Side-chain replacements in a minibinder against an Actinomycetota heme-binding protein

The binder covered a mostly helical surface of a heme-binding protein from Actinomycetota, where leucines and phenylalanines lay among charged residues. All structures and changes in binding described here were predicted by computation, and none was confirmed by measurement.

The target, possibly one domain of the protein: MENVVRVQHHVTYEAAAESLAAGIAKARELGVRAGIVVVDSFGEIVAAAKLDGANPKAWRGGLGKALFASGLGVPTEDFIEKRLKSDDVLYRALSSNPDTFIVPGGFPLRYDGKPVGGVGVSGGHYTDDSKVAKAVADRYAELVAEAGGG

The starting binder, 73 residues long: GSSPVRVSIGEGSQNPRDAVFYVQDPNFERDPEARARVLKVARSFAAILAEELDVDATVKELPDRVRIDVSPR

The predicted pose of the binder on its target:
């Protein structure tokens, strides 16, 4: 028996908040009124913002995409490309509904190649939501690199 | 004519791991092929949810649509 415990990493509040700020800046640059939600690997909200003027459903969309991306361990757009396109009827049913979580705008947060949380963005066009979510994930990746992780 | 199968999330569902989804087609009640397609989509989506999110996803057929009940395992 090598160990009696396992270590599991989760995104910290400080890293989540700084990463969220990068997403907010990106949303403002794009003119997107978004809900941006960061969760840890347990699916608990660590940091979130609903920008003024975002529609009421942006919070739910952001949370759902964050949870889905964290659970998947890949961006939601990559899951669509790799998993859903092989099932054309399901793909069309999911991709045509803007209220589902199975659309672009979700990214995992990674440490040492493993998910430690996720971010989800809703409220804009899917490509803009994805850019905002990527800005959060990219900022987190920068923080990980600065800390000697990766 | 018939329209594409649609998936929606039930009002009040805030979390895909504890939610209700609906799968619908306007011709569900009158067209057995539309009904079969809706059921197939619902089962495929429920399987993805169960596999990817570690949840229980139960498919229930209603008179006018199909419902997926999702709860944490």
């Amino acid at each position: 028996m090598e160990n009696v415990v396992r270590v599991q990493h989760h995104v910290t509040y400080e890293a989540a908040a700084e990463s969220l700020a990068a997403g907010i800046a990106k949303a403002r640059e794009l003119g997107v009124r978004a809900g941006i939600v960061v969760v840890d690997s347990f699916g608990e909200i660590v940091a979130a913002a609903k920008l003024d003027g975002a529609n009421p459903k942006a919070w739910r969309g952001g949370l759902g995409k964050a949870l889905f991306a964290s659970g998947l361990g890949v961006p939601t757009e990559d899951f669509i490309e790799k998993r859903l396109k092989s099932d054309d009827v399901l793909y069309r049913a999911l991709s045509s509904n803007p209220d589902t979580f199975i659309v672009p705008g979700g990214f995992p947060l990674r440490y040492d190649g493993k998910p430690v949380g996720g971010v989800g963005v809703s409220g804009g066009h899917y490509t803009d939501d994805s850019k905002v979510a990527k800005a959060v994930a990219d900022r987190y990746a920068e923080l990980v690199a600065e800390a000697g992780g990766g | 004519g018939s329209s594409p199968v649609r998936v929606s999330i039930g009002e009040g569902s805030q979390n895909p791991r504890d939610a209700v989804f609906y799968v619908q087609d306007p011709n569900f009640e009158r067209d057995p092929e539309a009904r079969a397609r809706v059921l197939k989509v619902a089962r495929s989506f429920a399987a993805i949810l169960a596999e990817e999110l570690d949840v229980d996803a139960t498919v229930k057929e209603l008179p006018d649509r199909v419902r997926i009940d999702v709860s944490p395992r």

The binder's first helix laid V41, F45, I48, E52 and L53 across the target from V89 to F68, and its E51 formed a salt bridge with target R83. Binder V5, V7 and I9, in and just before the first strand, ran past target A93, L94 and F101, while N15 and P16 in the following loop met target L67. Each trial altered the parent, meaning the best binder so far, and was compared with it.

Trial 1 was L49V. The predicted outcome was a large loss of affinity. L49, in the binder's first helix, had only grazed target F68, and the variant could not be placed reliably on the target. So faint a contact explained little. Valine is shorter and less suited to helices, so it may have disturbed the binder's own packing.

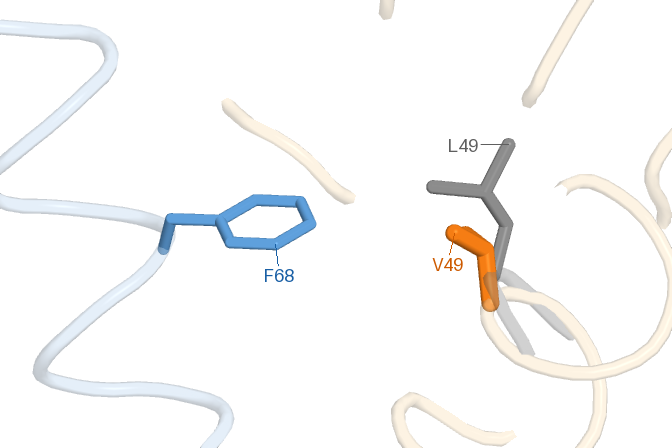
L49V beside target F68, with the old side chain in gray, the new one in orange and target residues in blue. Each close-up shows one of several predicted models, with close polar atoms joined by dashes; a bond that most other predictions lack is treated as absent in the text.

In trial 2, the I9N+R17Q variant was predicted to bind less avidly than the parent. Binder I9 had rested against target F101, loop residue R17 had no lasting contact, and the variant's position was uncertain. A polar asparagine plausibly made a poor partner for the aromatic ring, though the two replacements were not separated.

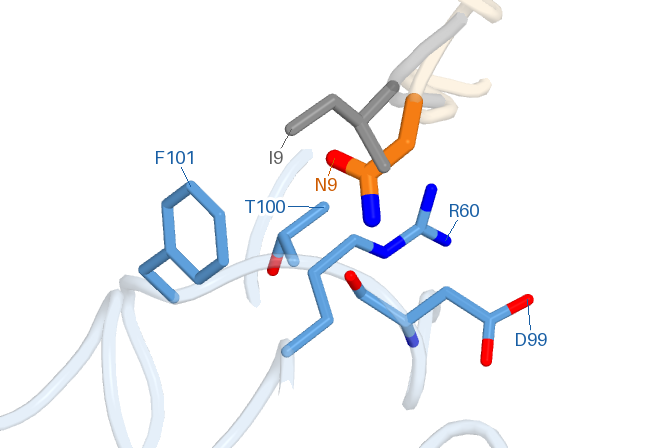
I9N near target T100 and F101, with the variant laid onto the parent's pose.

Trial 3, P16L+R17F, was predicted to be a major setback. Binder P16 had touched target L67 and F101, and no dependable binding arrangement emerged for the variant. Proline restricts the backbone, so its removal may have loosened the loop. Phenylalanine also put a bulky nonpolar group where R17 had made no steady contact.

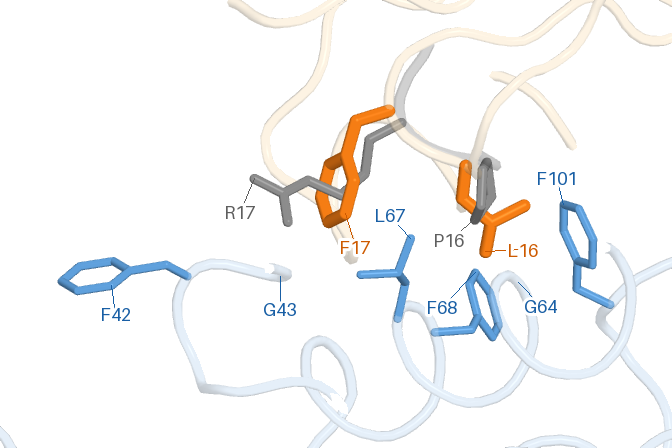
P16L+R17F near target L67, F68 and F101, with the variant laid onto the parent's pose.

Trial 4 was V7Y+E11Q, and the prediction was a large loss of affinity. Binder V7 had nestled against target A93 and L94, with a backbone hydrogen bond to N97, while loop residue E11 had no regular partner. The variant found no convincing placement. Tyrosine may have been too large for a spot where the strand ran so close to the target.

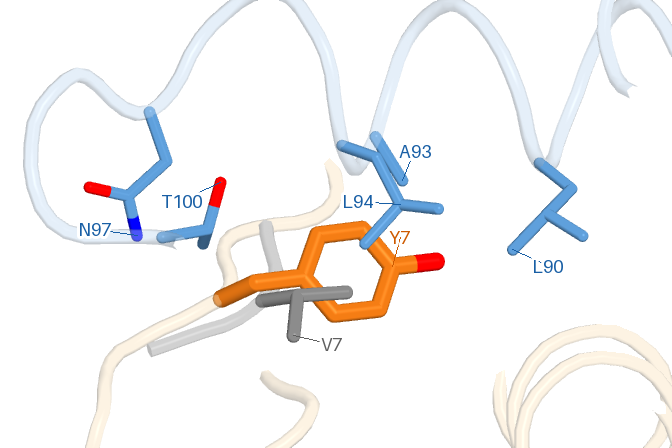
V7Y among target A93, L94 and N97, with the variant laid onto the parent's pose.

In trial 5, the K40R+E52D variant was expected to bind far more avidly than the parent. In the binder's first helix, K40 had lacked a steady partner, but R40 formed a salt bridge with target D87. E52 had lain against target L72 and F79, whereas the shorter D52 met F79 and made a salt bridge with R83. Binder V5, I9 and F21 also gained contacts with target V89, T100 and F68, respectively. Better charge pairing probably helped, though neither replacement could be credited alone. Both were carried forward.

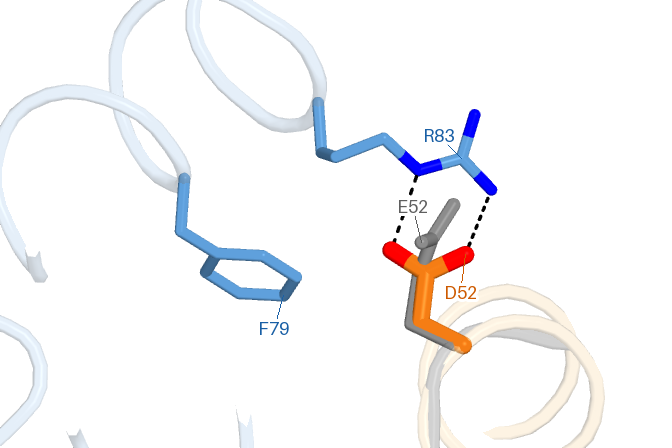
E52D beside target F79 and R83, with the old binder laid onto the new pose.

Trial 6, Q14I, was a predicted improvement. In the binder's loop, Q14 had only brushed target L67, but I14 fitted against R60, L63, G64, L67 and F101. Binder S13 gained a backbone hydrogen bond to target R60, and N15 and P16 settled against L67, although F21 left F68. The branched, nonpolar side chain appeared to suit this largely hydrophobic hollow better than an amide. The variant became the parent.

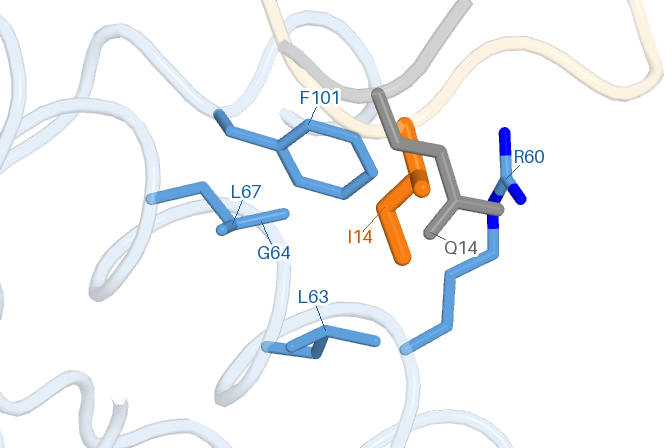
Q14I among target R60, L63, G64, L67 and F101.

Trial 7 was V7Y+I48S. The predicted outcome was a steep drop in affinity. Binder V7, still against target A93 and L94, now also shared a backbone hydrogen bond with A93, and helix residue I48 lay on target F79 and R83. The variant could not be positioned with confidence. Tyrosine may again have crowded the strand, while serine offered little to cover F79.

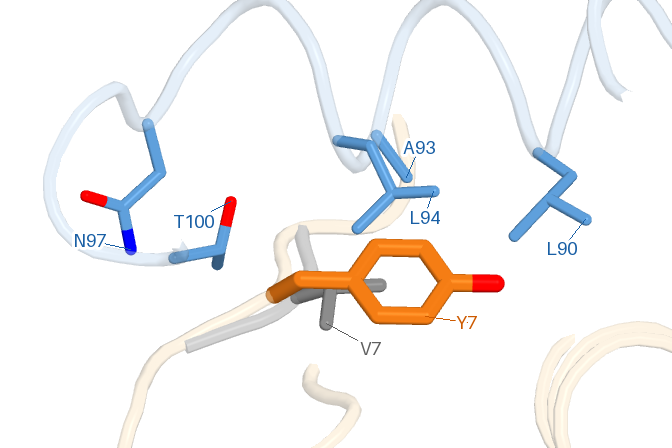
V7Y near target A93, L94 and N97, with the variant laid onto the parent's pose.

In trial 8, the N15F+E51H variant was expected to bind less avidly than the parent. Binder residue 15 switched from target L67 to F68, and H51 only skimmed target R83, where E51 had made a salt bridge. Binder S13 and I14 lost their contacts with target R60, and I14 also left L63. The missing charge pair and the shifted loop may together have outweighed a new backbone hydrogen bond from binder G1 to target R92.

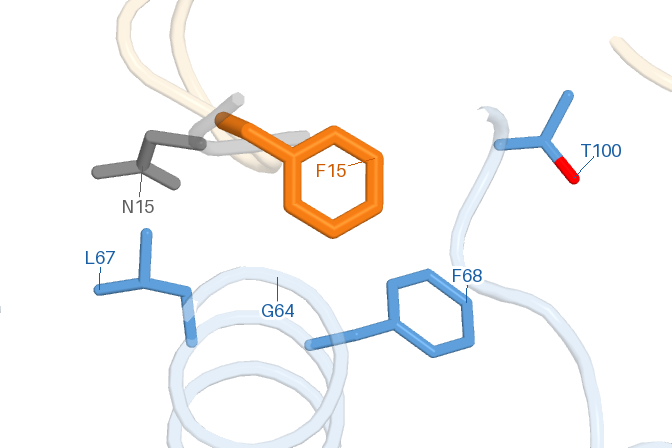
N15F near target L67 and F68.

Trial 9, I9L+L53D, was computed to be a severe setback. Binder I9 had contacted target T100 and F101, and helix residue L53 had covered target F68, G71 and L72. The variant had no reliable pose. Burying a charged aspartate against that nonpolar patch seemed the likelier cause, but leucine's different branching in the strand could also have mattered.

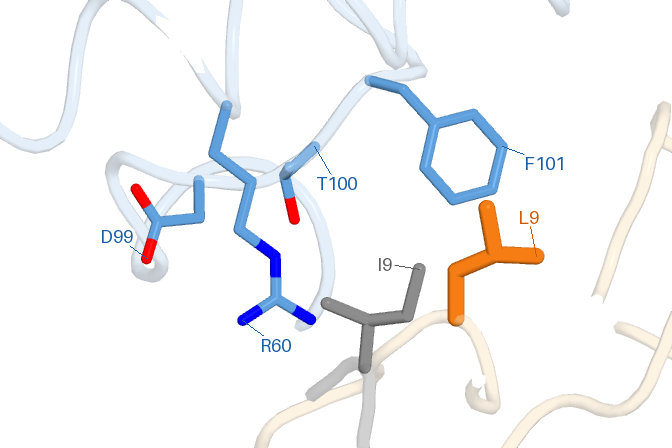
I9L near target T100 and F101.

Trial 10 was F21L+F45S, with a large loss of affinity predicted. F21, in the binder's second strand, had been in marginal contact with target T100, whereas helix residue F45 had sat against target L90, L94 and I102. Where the variant would sit was unclear. Serine probably left that hydrophobic cluster unfilled, and either replacement might have weakened the binder's fold.

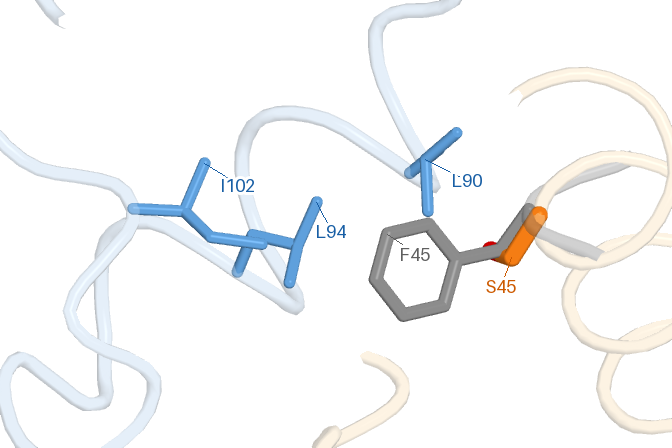
F45S facing target L90, L94 and I102, with the variant laid onto the parent's pose.

In trial 11, the I14M+P16Y variant was predicted to bind far less avidly than the parent. Binder M14 left the hollow that I14 had filled and just grazed target F42 and L67. Y16 kept the proline's contact with target F68 but not L67. Binder I9 also came away from target T100 and F101, and V5 from V89. A flexible methionine, a bulky tyrosine or both seemed to have upset the seating of loop and strand.

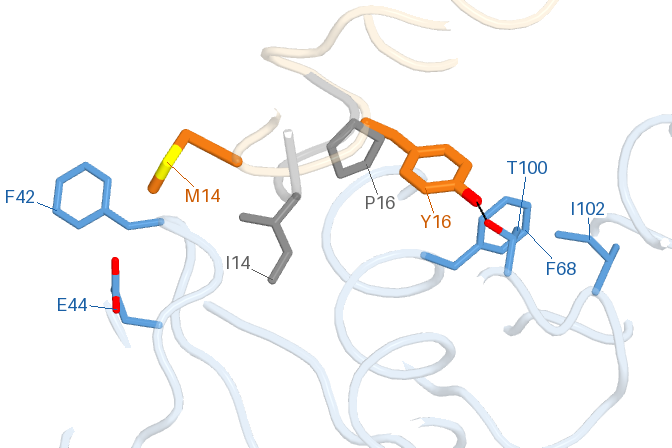
I14M+P16Y near target F42, F68, T100 and I102, with the old binder laid onto the new pose.

Trial 12, V7I+R37I, was expected to be an improvement. Binder I7 kept valine's contacts with target A93 and L94 and its backbone hydrogen bonds to A93 and N97. In the helix, I37 had less contact with target V89 than R37 had, and binder S44 lost a hydrogen bond to target D87. These contacts did not explain the gain. Isoleucine may have filled the space at position 7 slightly better while keeping the branching that suits strands. Both replacements passed into the parent.

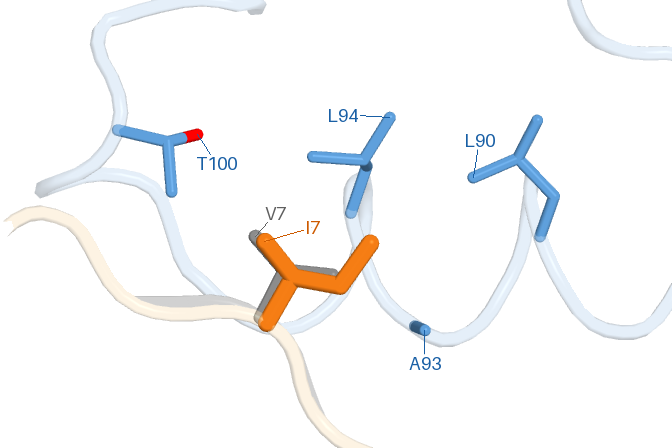
V7I beside target L90, A93, L94 and T100.

Trial 13 was R17P+D52S. The predicted outcome was a large loss of affinity. Binder R17 had lightly touched target G71, while D52 had met target F79 and paired with R83. No trustworthy pose was found for the variant. Serine could not supply the salt bridge, and proline may have forced the loop into a different shape.

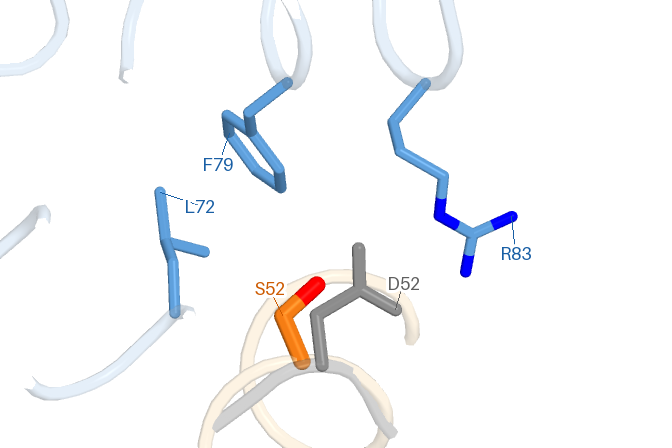
D52S near target L72, F79 and R83, with the variant laid onto the parent's pose.

In trial 14, the I14H variant was predicted to bind less avidly than the parent. Binder H14 made only glancing contact with target R60, G64 and L67 and none with L63 or F101, and binder S13 lost its hydrogen bond to R60. Like the original glutamine, the flat, polar ring apparently fitted the hollow less well than isoleucine.

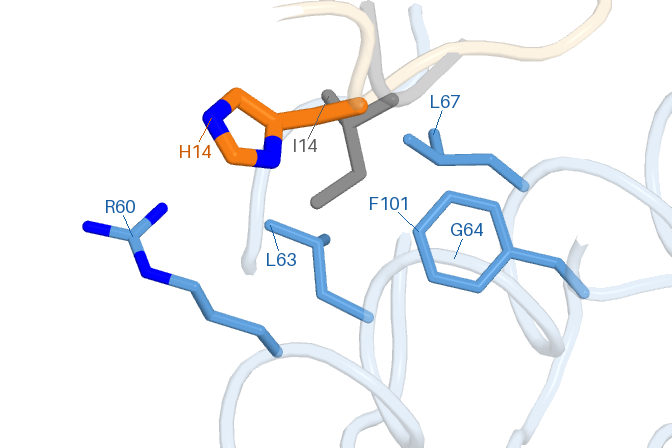
I14H among target R60, L63, G64, L67 and F101.

Trial 15, V5A+V41A, was modelled as a major setback. Binder V5 had lain against target V89 and A93, and helix residue V41 against V89 and L90. The alanines hardly reached those partners. The valines had flanked target V89 from strand side and helix side, so trimming both probably left it poorly covered.

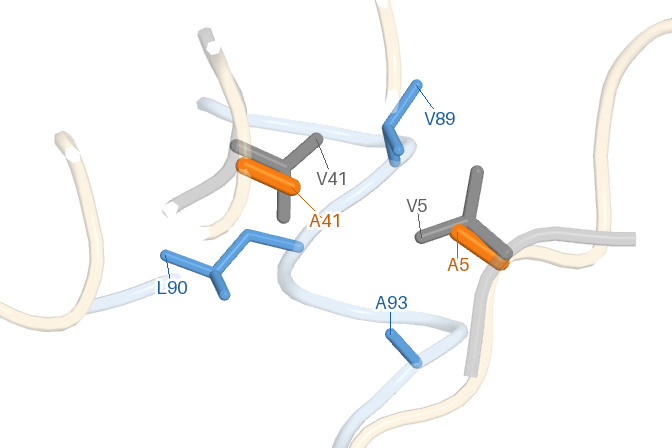
V5A+V41A around target V89, L90 and A93.

Trial 16 was R6A, and the prediction was a sharp fall in affinity. R6, in the binder's first strand, had only brushed target A93 and S96, and A6 kept a faint contact with A93. However, binder V5 lost its contact with A93, and I7 lost its backbone hydrogen bond to the same residue. Arginine may have helped hold the strand in place, a job for which alanine is poorly suited.

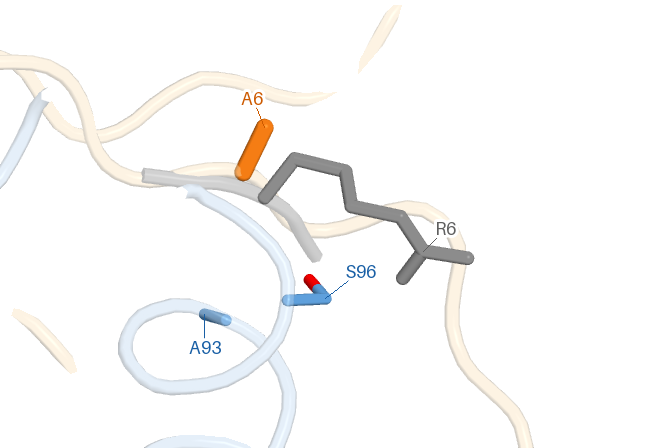
R6A beside target A93 and S96.

The best design was the parent from trial 12, carrying V7I+Q14I+R37I+K40R+E52D. It had a confidently modelled interface and was predicted to bind far better than the starting binder.

Its sequence: GSSPVRISIGEGSINPRDAVFYVQDPNFERDPEARAIVLRVARSFAAILAEDLDVDATVKELPDRVRIDVSPR

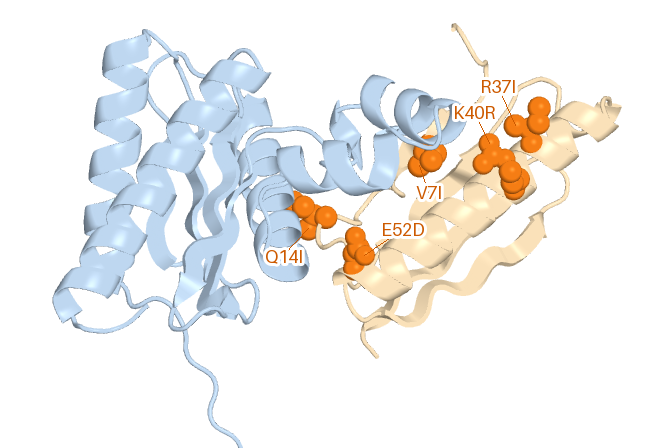
The whole final complex, with the target in pale blue, the binder in pale orange and side chains that differ from the start as orange spheres.

For this target, the predictions favored a well-filled nonpolar interface flanked by charge pairs. In the binder's helix, that meant V41 against target V89 and L90, F45 against L90, L94 and I102, I48 against F79, and L53 against F68 and L72. They also favored arginine at binder position 40 opposite target D87, and the acids E51 and D52 opposite target R83. Along the strand, the preferred side chains were branched and nonpolar, with V5, I7 and I9 following the target from V89 to F101. In the loop, isoleucine at position 14 was the best residue tried for the hollow around target L63, L67 and F101, with P16 retained nearby.

The predictions argued against tyrosine at binder position 7, polar side chains at 14, bulky ones at 16, small or polar substitutes at the helix's hydrophobic contacts, and removal of the acids facing target R83. Most of these warnings came from paired replacements, which left individual effects uncertain. Single replacements also favored keeping binder R6 and L49, even though neither made much contact with the target.